Side-chain swaps in a minibinder against a Bacillaceae cytosolic protein

The target is a cytosolic protein from Bacillaceae, or possibly one domain of it: MVNREQHDQGYNDLAQVQMAIESAQHMVGQATVNMDEGQLKAATDALNQAKEQYQKAASHQNGMNAYFFETSSEILGRAEQQLTQAKKKD

The starting binder is: SKKEKILLKQAQESKKLNEEKADMFKKMAIAVGDPNSPDGITLRIMLTLLGSAIKDFEGVITALKKKLS

Structure prediction before any mutation:
């Protein structure tokens, strides 16, 4: 009933980045299997939005959260690598 | 195709790297002890993210192997 969205600011920031990355990674996976131009474009947009969420959240992190942002950066990089490979002319 | 073989290899490596990272964070979660502490919550979020990525790469690997068979 109360403001559950304001329950934990730190948790909300990580969860939002997590959700954006999960969505982008899933869309990249589907696009790289299907090789559909529309799906590749949508995956690119989702990846860019996840990078923006990452950058906004990462500016004030330390401790265990640093591992989260390191891992998130690695996942985003591998998603971008896969997307770039899928866009190459065969 | 050559592109599909490269994508398959990348997905296999990505899955492996995510599994290794997940194993490391599972050990950290044991050491932290309290899953409801701030560090415990962060570790659960990281493990959920890695688990989702591993699952997505398994799907990609399966689909690409079928295309290449």
């Amino acid at each position: 009933m109360v403001n559950r969205e304001q329950h934990d600011q730190g948790y909300n920031d990580l969860a939002q980045v997590q959700m954006a990355i999960e969505s982008a990674q899933h869309m990249v996976g589907q696009a790289t299997v299907n090789m559909d131009e529309g799906q590749l474009k949508a995956a690119t947009d989702a990846l860019n939005q996840a990078k923006e969420q990452y950058q906004k959240a990462a500016s004030h992190q330390n401790g265990m959260n640093a591992y989260f942002f390191e891992t998130s950066s690695e996942i985003l990089g591998r998603a971008e690598q896969q997307l770039t490979q899928a866009k190459k002319k065969d | 195709s050559k592109k599909e073989k490269i994508l398959l290899k990348q997905a296999q490596e990505s899955k492996k790297l995510n599994e290794e990272k997940a194993d490391m964070f599972k050990k950290m979660a044991i050491a932290v002890g309290d899953p409801n502490s701030p560090d415990g919550i962060t570790l659960r979020i990281m493990l959920t993210l890695l688990g989702s990525a591993i699952k997505d790469f398994e799907g990609v690997i399966t689909a690409l192997k079928k295309k290449l068979s």

All structures here are computed, and the effect of each swap is inferred from a model's assessment of the interface rather than measured.

The first variant changes binder glutamate 4 to leucine and threonine 42 to isoleucine. Glu4, in helix 1, has no steady target contact, while Thr42, in helix 2, rests on target Leu14 and Met64 and hydrogen-bonds to Asn65. Does this variant bind less well than its parent, the starting design? No, it is predicted to bind better, and it becomes the parent. Leu4 grazes target Met35, and Ile42 lies against target Tyr11, Leu14 and Met64. Extra nonpolar contact may help, but neither swap can take the credit alone.

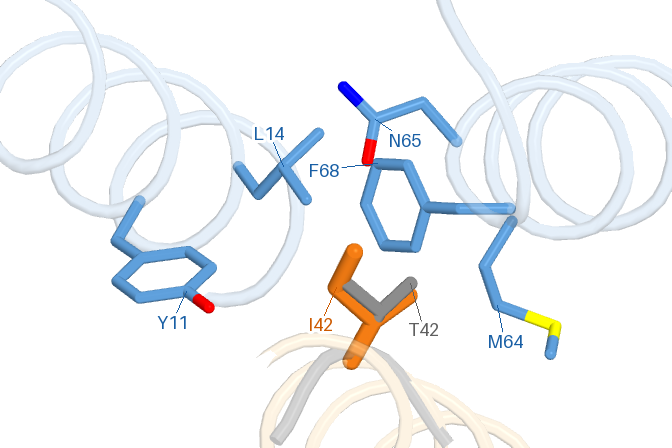
Threonine 42 to isoleucine, with the old side chain gray, the new one orange, and target Tyr11, Leu14, Met64, Asn65 and Phe68 blue. In every panel, a dashed line is a polar contact in that particular model; a bond that most other predictions lack is treated as absent in the text.

Binder Phe57, in helix 2, leans on target Gln25. What is the predicted effect of swapping phenylalanine 57 to glutamate? Positive, and this variant becomes the parent. Glu57 only brushes Gln25, but binder Ser14 now hydrogen-bonds to target Arg78, and binder Met24 reaches target Tyr67. Removing the bulky ring may let the helices settle differently against the target.

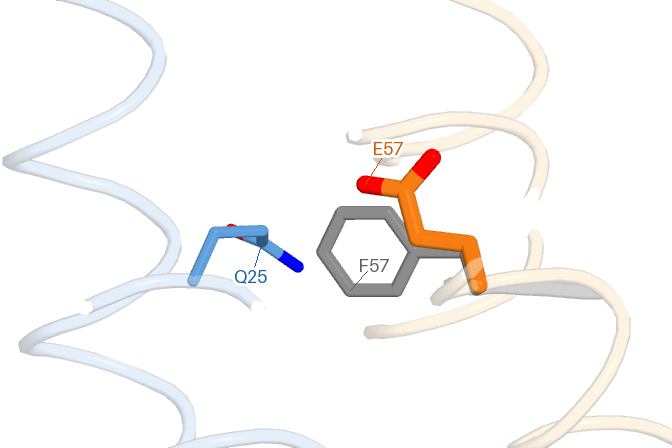
Phenylalanine 57 to glutamate, beside target Gln25.

Binder Lys66, near the end of helix 2, makes no lasting contact with the target. Is the lysine 66 to alanine variant worse at binding than the parent? No, it is predicted to be equivalent, and the parent stays. Ala66 is also clear of the target, which probably explains the indifference.

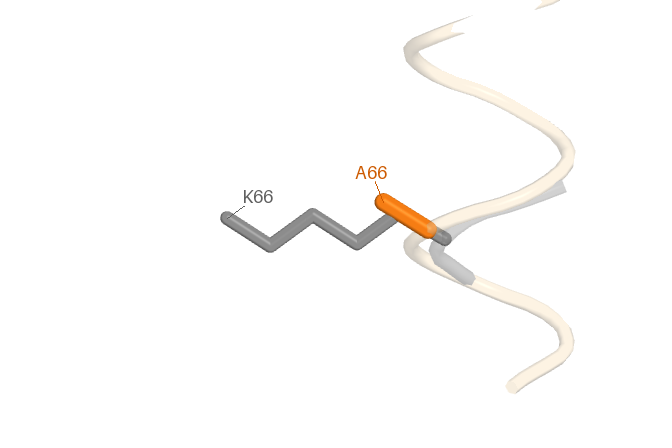
Lysine 66 to alanine, with no target residue near enough to draw.

Binder Met46, in helix 2, sits against target Met64, Tyr67 and Phe68. What is the verdict on methionine 46 to glutamine? Favourable: modelled binding improves, and the swap is carried forward. Gln46 keeps both aromatic contacts and hydrogen-bonds to the backbone of Tyr67. Glutamine offers similar reach with a polar tip, and its new bond may outweigh the contacts lost between binder Met24 and target Tyr67 and between binder Pro38 and target Tyr11.

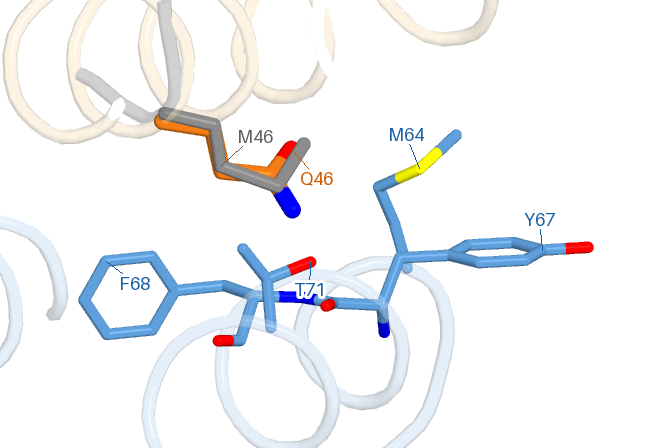
Methionine 46 to glutamine, among target Met64, Tyr67, Phe68 and Thr71.

Binder Lys21, in helix 1, forms salt bridges with target Glu70 and Glu74. Should lysine 21 to asparagine go forward? It is optional, since predicted binding seems unaffected, and the parent keeps lysine. Asn21 hydrogen-bonds to Glu74, which suggests that a positive charge is not essential here.

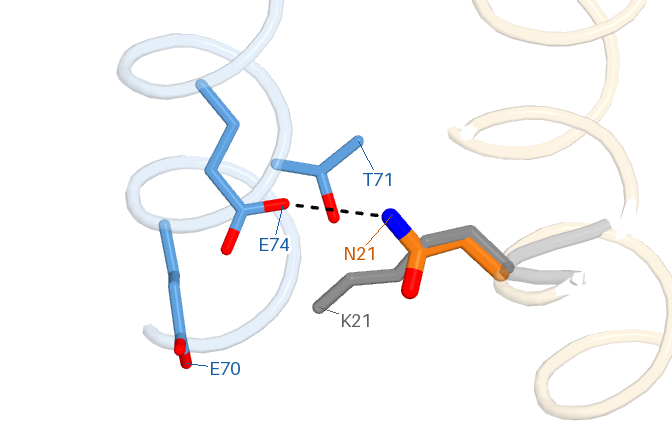
Lysine 21 to asparagine, near target Glu70, Thr71 and Glu74.

Binder Leu49, in helix 2, nestles against target Ile21 and Ile75. Does the leucine 49 to tyrosine variant gain or lose affinity compared with the parent? It is predicted to lose a great deal, and is dropped. Tyr49 touches both isoleucines as well as target Gln18 and Glu22, but binder Leu7 loses its backbone hydrogen bond to target Gln82, binder Lys21 its salt bridge to target Glu70, and binder Ile45 its contact with target Leu14. Such scattered losses suggest that the ring is too large for this hydrophobic spot and shifts the whole binder.

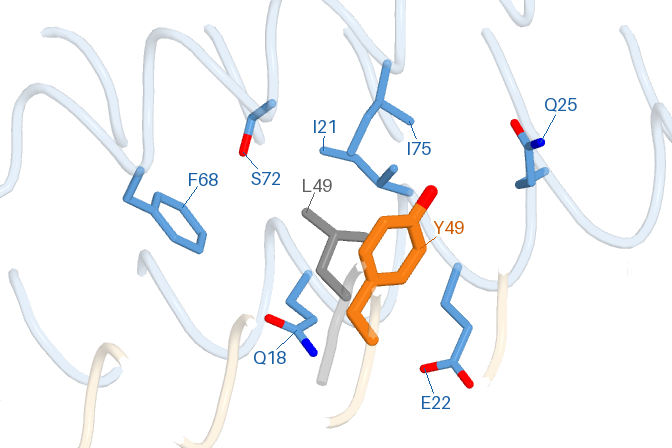
Leucine 49 to tyrosine, with target residues including Gln18, Ile21, Glu22 and Ile75.

In the parent, binder Ile42 contacts target Tyr11, Leu14, Met64 and Asn65. Does a variant returning isoleucine 42 to threonine bind less well? No, just as well by prediction, and isoleucine stays. Thr42 trades that packing for a hydrogen bond to Asn65, and binder Gln46 loses its bond to the backbone of target Tyr67. Isoleucine thus appears dispensable in this parent, although that does not establish that Leu4 caused the earlier gain.

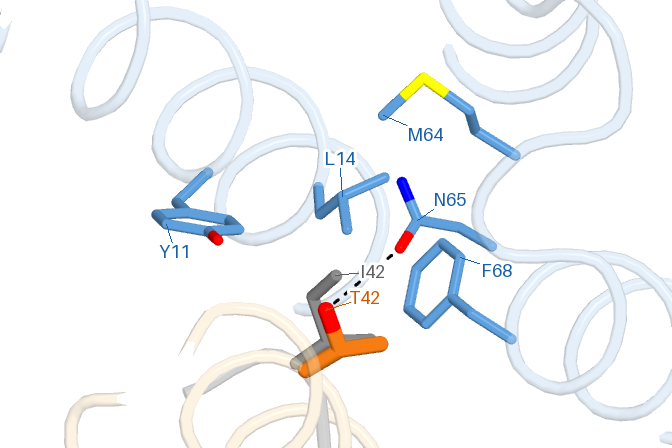
Isoleucine 42 to threonine, among target Tyr11, Leu14, Met64, Asn65 and Phe68.

In helix 1, binder Lys3 lies on target Met35 and Ala86 and hydrogen-bonds to the backbone of Ala86 and Lys88, while binder Ser14 touches and hydrogen-bonds to target Arg78. What is the computed effect on binding of lysine 3 to leucine together with serine 14 to aspartate? Negative, so neither is kept. Leu3 retains only the Met35 contact, whereas Asp14 forms a salt bridge with Arg78. Leucine's side chain cannot donate hydrogen bonds, making the lost backbone bonds a plausible cause, but the swaps are not tested separately.

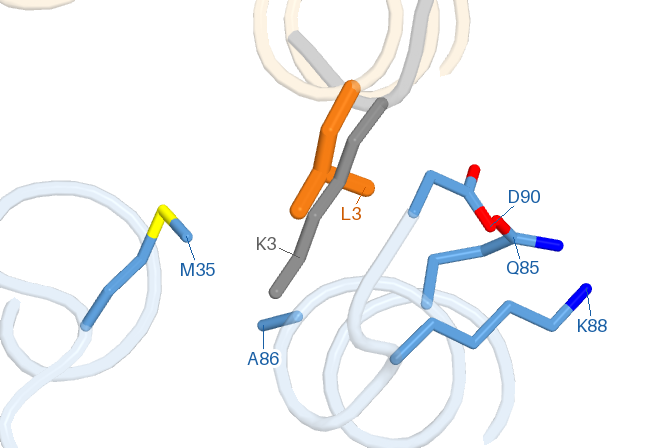
Lysine 3 to leucine, near target Met35, Gln85, Ala86, Lys88 and Asp90.

Binder Ile41, early in helix 2, rests on target Tyr11. Is the isoleucine 41 to leucine variant worse at binding? No, it is modelled as equivalent, and the parent stands. Leu41 still meets Tyr11, now joined by binder Ile45. The ring seems to accept either of these similarly sized nonpolar partners.

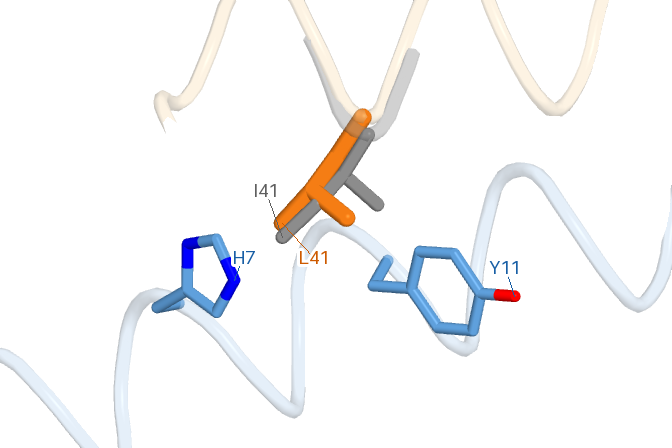
Isoleucine 41 to leucine, beside target His7 and Tyr11.

Binder Ala11, in helix 1, just reaches target Gln82. What is the verdict on alanine 11 to asparagine? Neutral: predicted binding is unchanged, and alanine remains. Asn11 makes equally faint contact, so its amide apparently adds little. The backbone hydrogen bond from binder Leu7 to Gln82 disappears without evident cost.

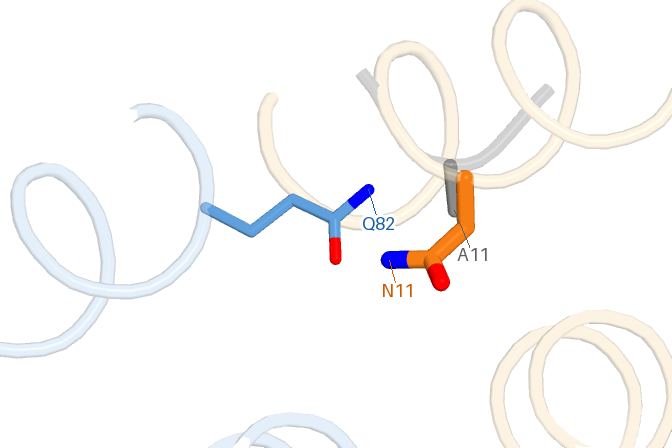
Alanine 11 to asparagine, beside target Gln82.

In helix 1, binder Ile6 lies against target Gln85, and binder Lys21 pairs with target Glu70 and Glu74. Should isoleucine 6 to threonine and lysine 21 to histidine go forward together? They are optional, as computed binding seems unaffected, and the parent is retained. Thr6 keeps the Gln85 contact, His21 only skims target Thr71 and Glu74, and binder Gln46 gains a hydrogen bond to Thr71. Again the salt bridges look expendable.

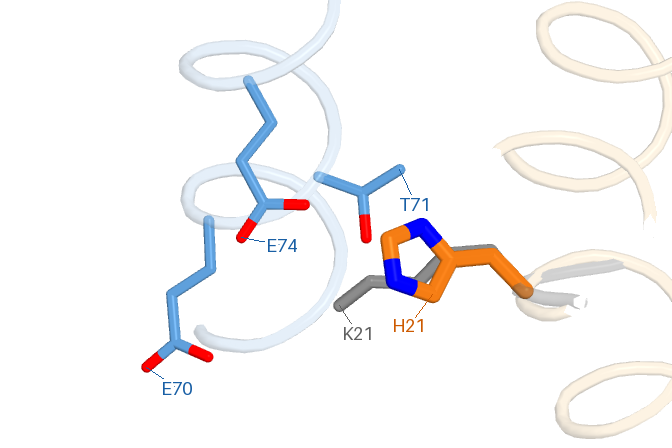
Lysine 21 to histidine, near target Glu70, Thr71 and Glu74.

Binder Gln10, in helix 1, touches target Gln82 and Gln85. Does the glutamine 10 to asparagine variant gain or lose affinity? Neither: predicted affinity is conserved, and the parent stays. The shorter Asn10 gives up Gln85 but hydrogen-bonds to Gln82, while binder Leu64 meets target Val33. These small changes may cancel out.

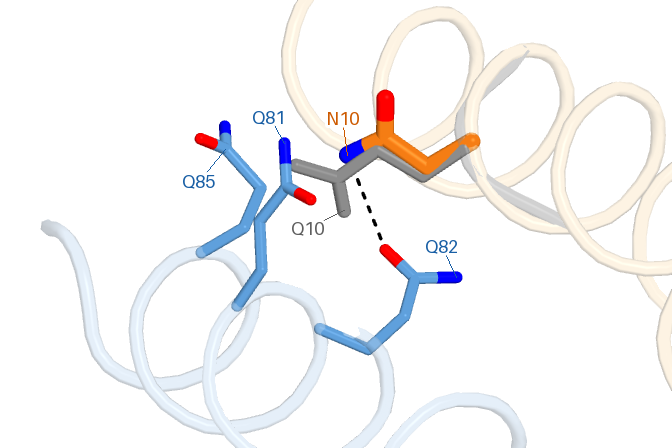
Glutamine 10 to asparagine, near target Gln81, Gln82 and Gln85.

Binder Ile6 has target Gln85 as its partner. Does the isoleucine 6 to lysine variant bind less well than the parent? No, it is expected to bind just as well, though it is not adopted. Lys6 also lies along Gln85, a contact that quite different side chains seem able to supply. Binder Gln46 loses its bond to the backbone of target Tyr67, so that bond alone may not explain glutamine's advantage.

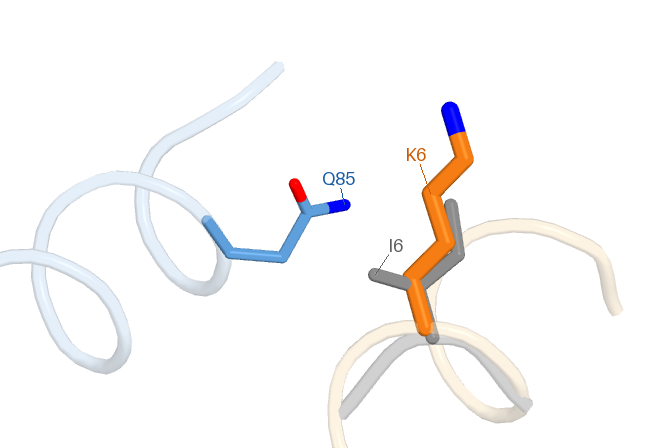
Isoleucine 6 to lysine, beside target Gln85.

In the parent, binder Gln46 sits against target Tyr67 and Phe68 and bonds to the Tyr67 backbone. What is the predicted effect of glutamine 46 to arginine on binding? Negative, and glutamine stays. Arg46 leaves Tyr67, contacts target Phe68 and Thr71, and hydrogen-bonds to Ser72 and the Phe68 backbone. Binder Leu49 picks up target Gln18, but binder Ile45 loses target Leu14. The longer, charged side chain probably fits this space less well despite its new bonds.

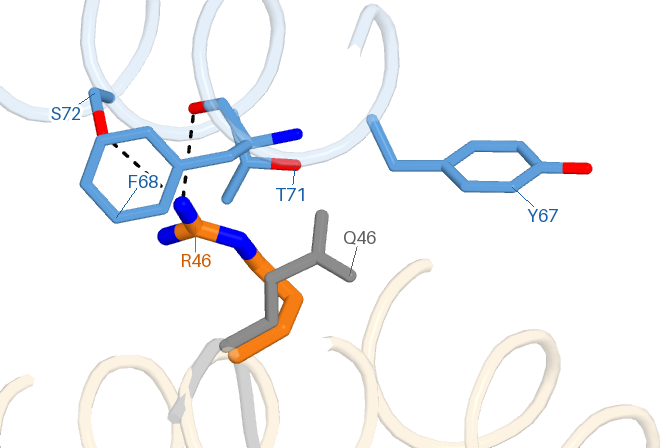
Glutamine 46 to arginine, among target Tyr67, Phe68, Thr71 and Ser72.

In helix 1, binder Leu4 grazes target Met35, and binder Met28 rests on target Tyr67. Is a variant with leucine 4 to isoleucine and methionine 28 to leucine worse at binding? No, the prediction is about the same, and neither swap is kept. Ile4 has no steady target contact, while Leu28 touches both Tyr67 and target Met64. Both conservative swaps may be harmless, or their effects may offset each other.

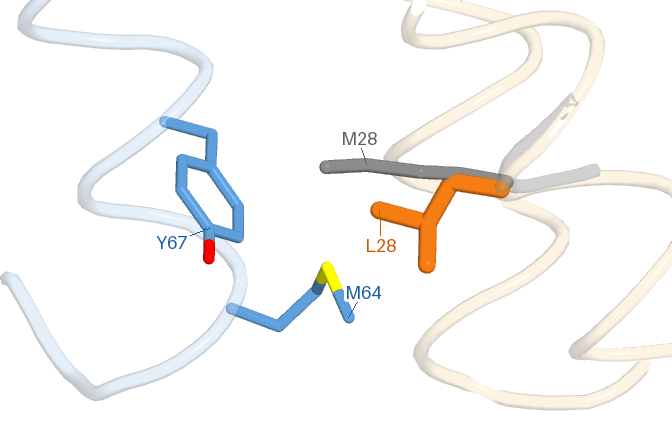
Methionine 28 to leucine, beside target Met64 and Tyr67.

Binder Thr48, in helix 2, contacts target Gln18. What is the verdict on threonine 48 to asparagine? Neutral, with modelled binding unchanged and the parent retained. Asn48 only brushes target Gln18 and Glu22, which suggests that this position contributes little.

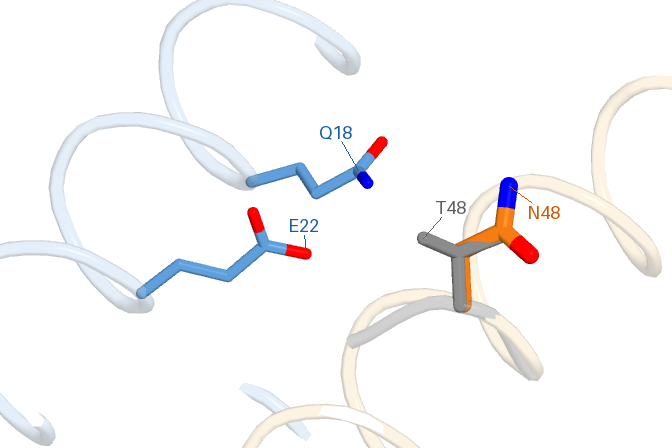
Threonine 48 to asparagine, near target Gln18 and Glu22.

Binder Gln10 meets target Gln82 and Gln85, whereas binder Gly59, in helix 2, has no regular target partner. Should glutamine 10 to asparagine go forward with glycine 59 to isoleucine? The pair is optional, since predicted binding seems unaffected, and the parent stands. Asn10 again hydrogen-bonds to Gln82, and binder Lys3 loses its packing against target Ala86. Ile59 stays off the target, which probably explains why the pair behaves like Asn10 alone.

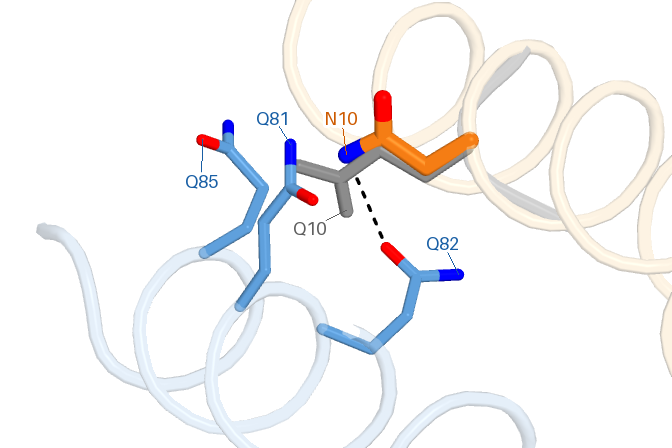
Glutamine 10 to asparagine, with target Gln81, Gln82 and Gln85.

Binder Ile41 lies against target Tyr11. Does the isoleucine 41 to glutamate variant gain or lose affinity? Neither, according to the prediction, so isoleucine remains. Glu41 keeps the Tyr11 contact and hydrogen-bonds to target His7, while binder Pro38 and Ile45 gain contacts with His7 and Tyr11, respectively. The contacts do not explain why these additions bring no benefit.

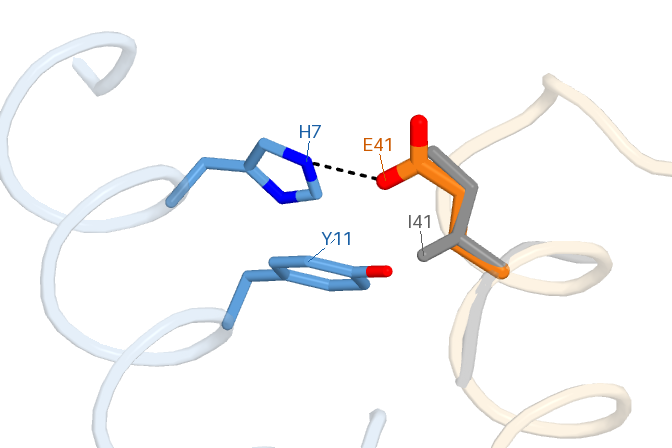
Isoleucine 41 to glutamate, beside target His7 and Tyr11.

The best design carries glutamate 4 to leucine, threonine 42 to isoleucine, methionine 46 to glutamine and phenylalanine 57 to glutamate. It is predicted to bind far better than the start, with a confidently modelled interface. Its sequence is: SKKLKILLKQAQESKKLNEEKADMFKKMAIAVGDPNSPDGIILRIQLTLLGSAIKDEEGVITALKKKLS

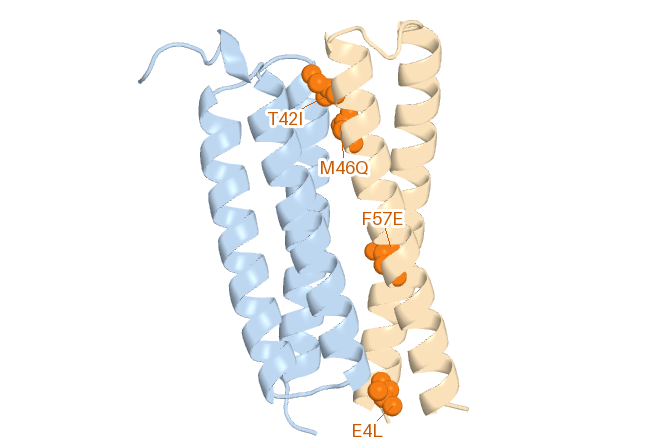
The final complex, with the target pale blue, the binder pale orange, and side chains that differ from the start as orange spheres.

Against this target, the predictions favour close attention to side-chain size along binder helix 2. They prefer leucine at position 49, against target Ile21 and Ile75, and glutamine over methionine or arginine at 46, against target Tyr67 and Phe68. At binder position 57, near target Gln25, they prefer glutamate to phenylalanine. In helix 1 they favour keeping binder Lys3, which bonds to the target backbone at Ala86 and Lys88, and binder Ser14, which bonds to target Arg78, although these are tested only together. Binder Leu4 and Ile42 likewise help as a pair, yet neither appears indispensable.

The predictions tolerate the swaps tried at binder positions 6, 10, 11, 21, 28, 41, 48, 59 and 66, even those that remove salt bridges. They argue against a bulky tyrosine at 49, a long, charged arginine at 46, and leucine at 3 combined with aspartate at 14. Each of those variants makes new contacts while losing existing ones, so the predictions seem to favour side chains that fit without disturbing the rest of the interface.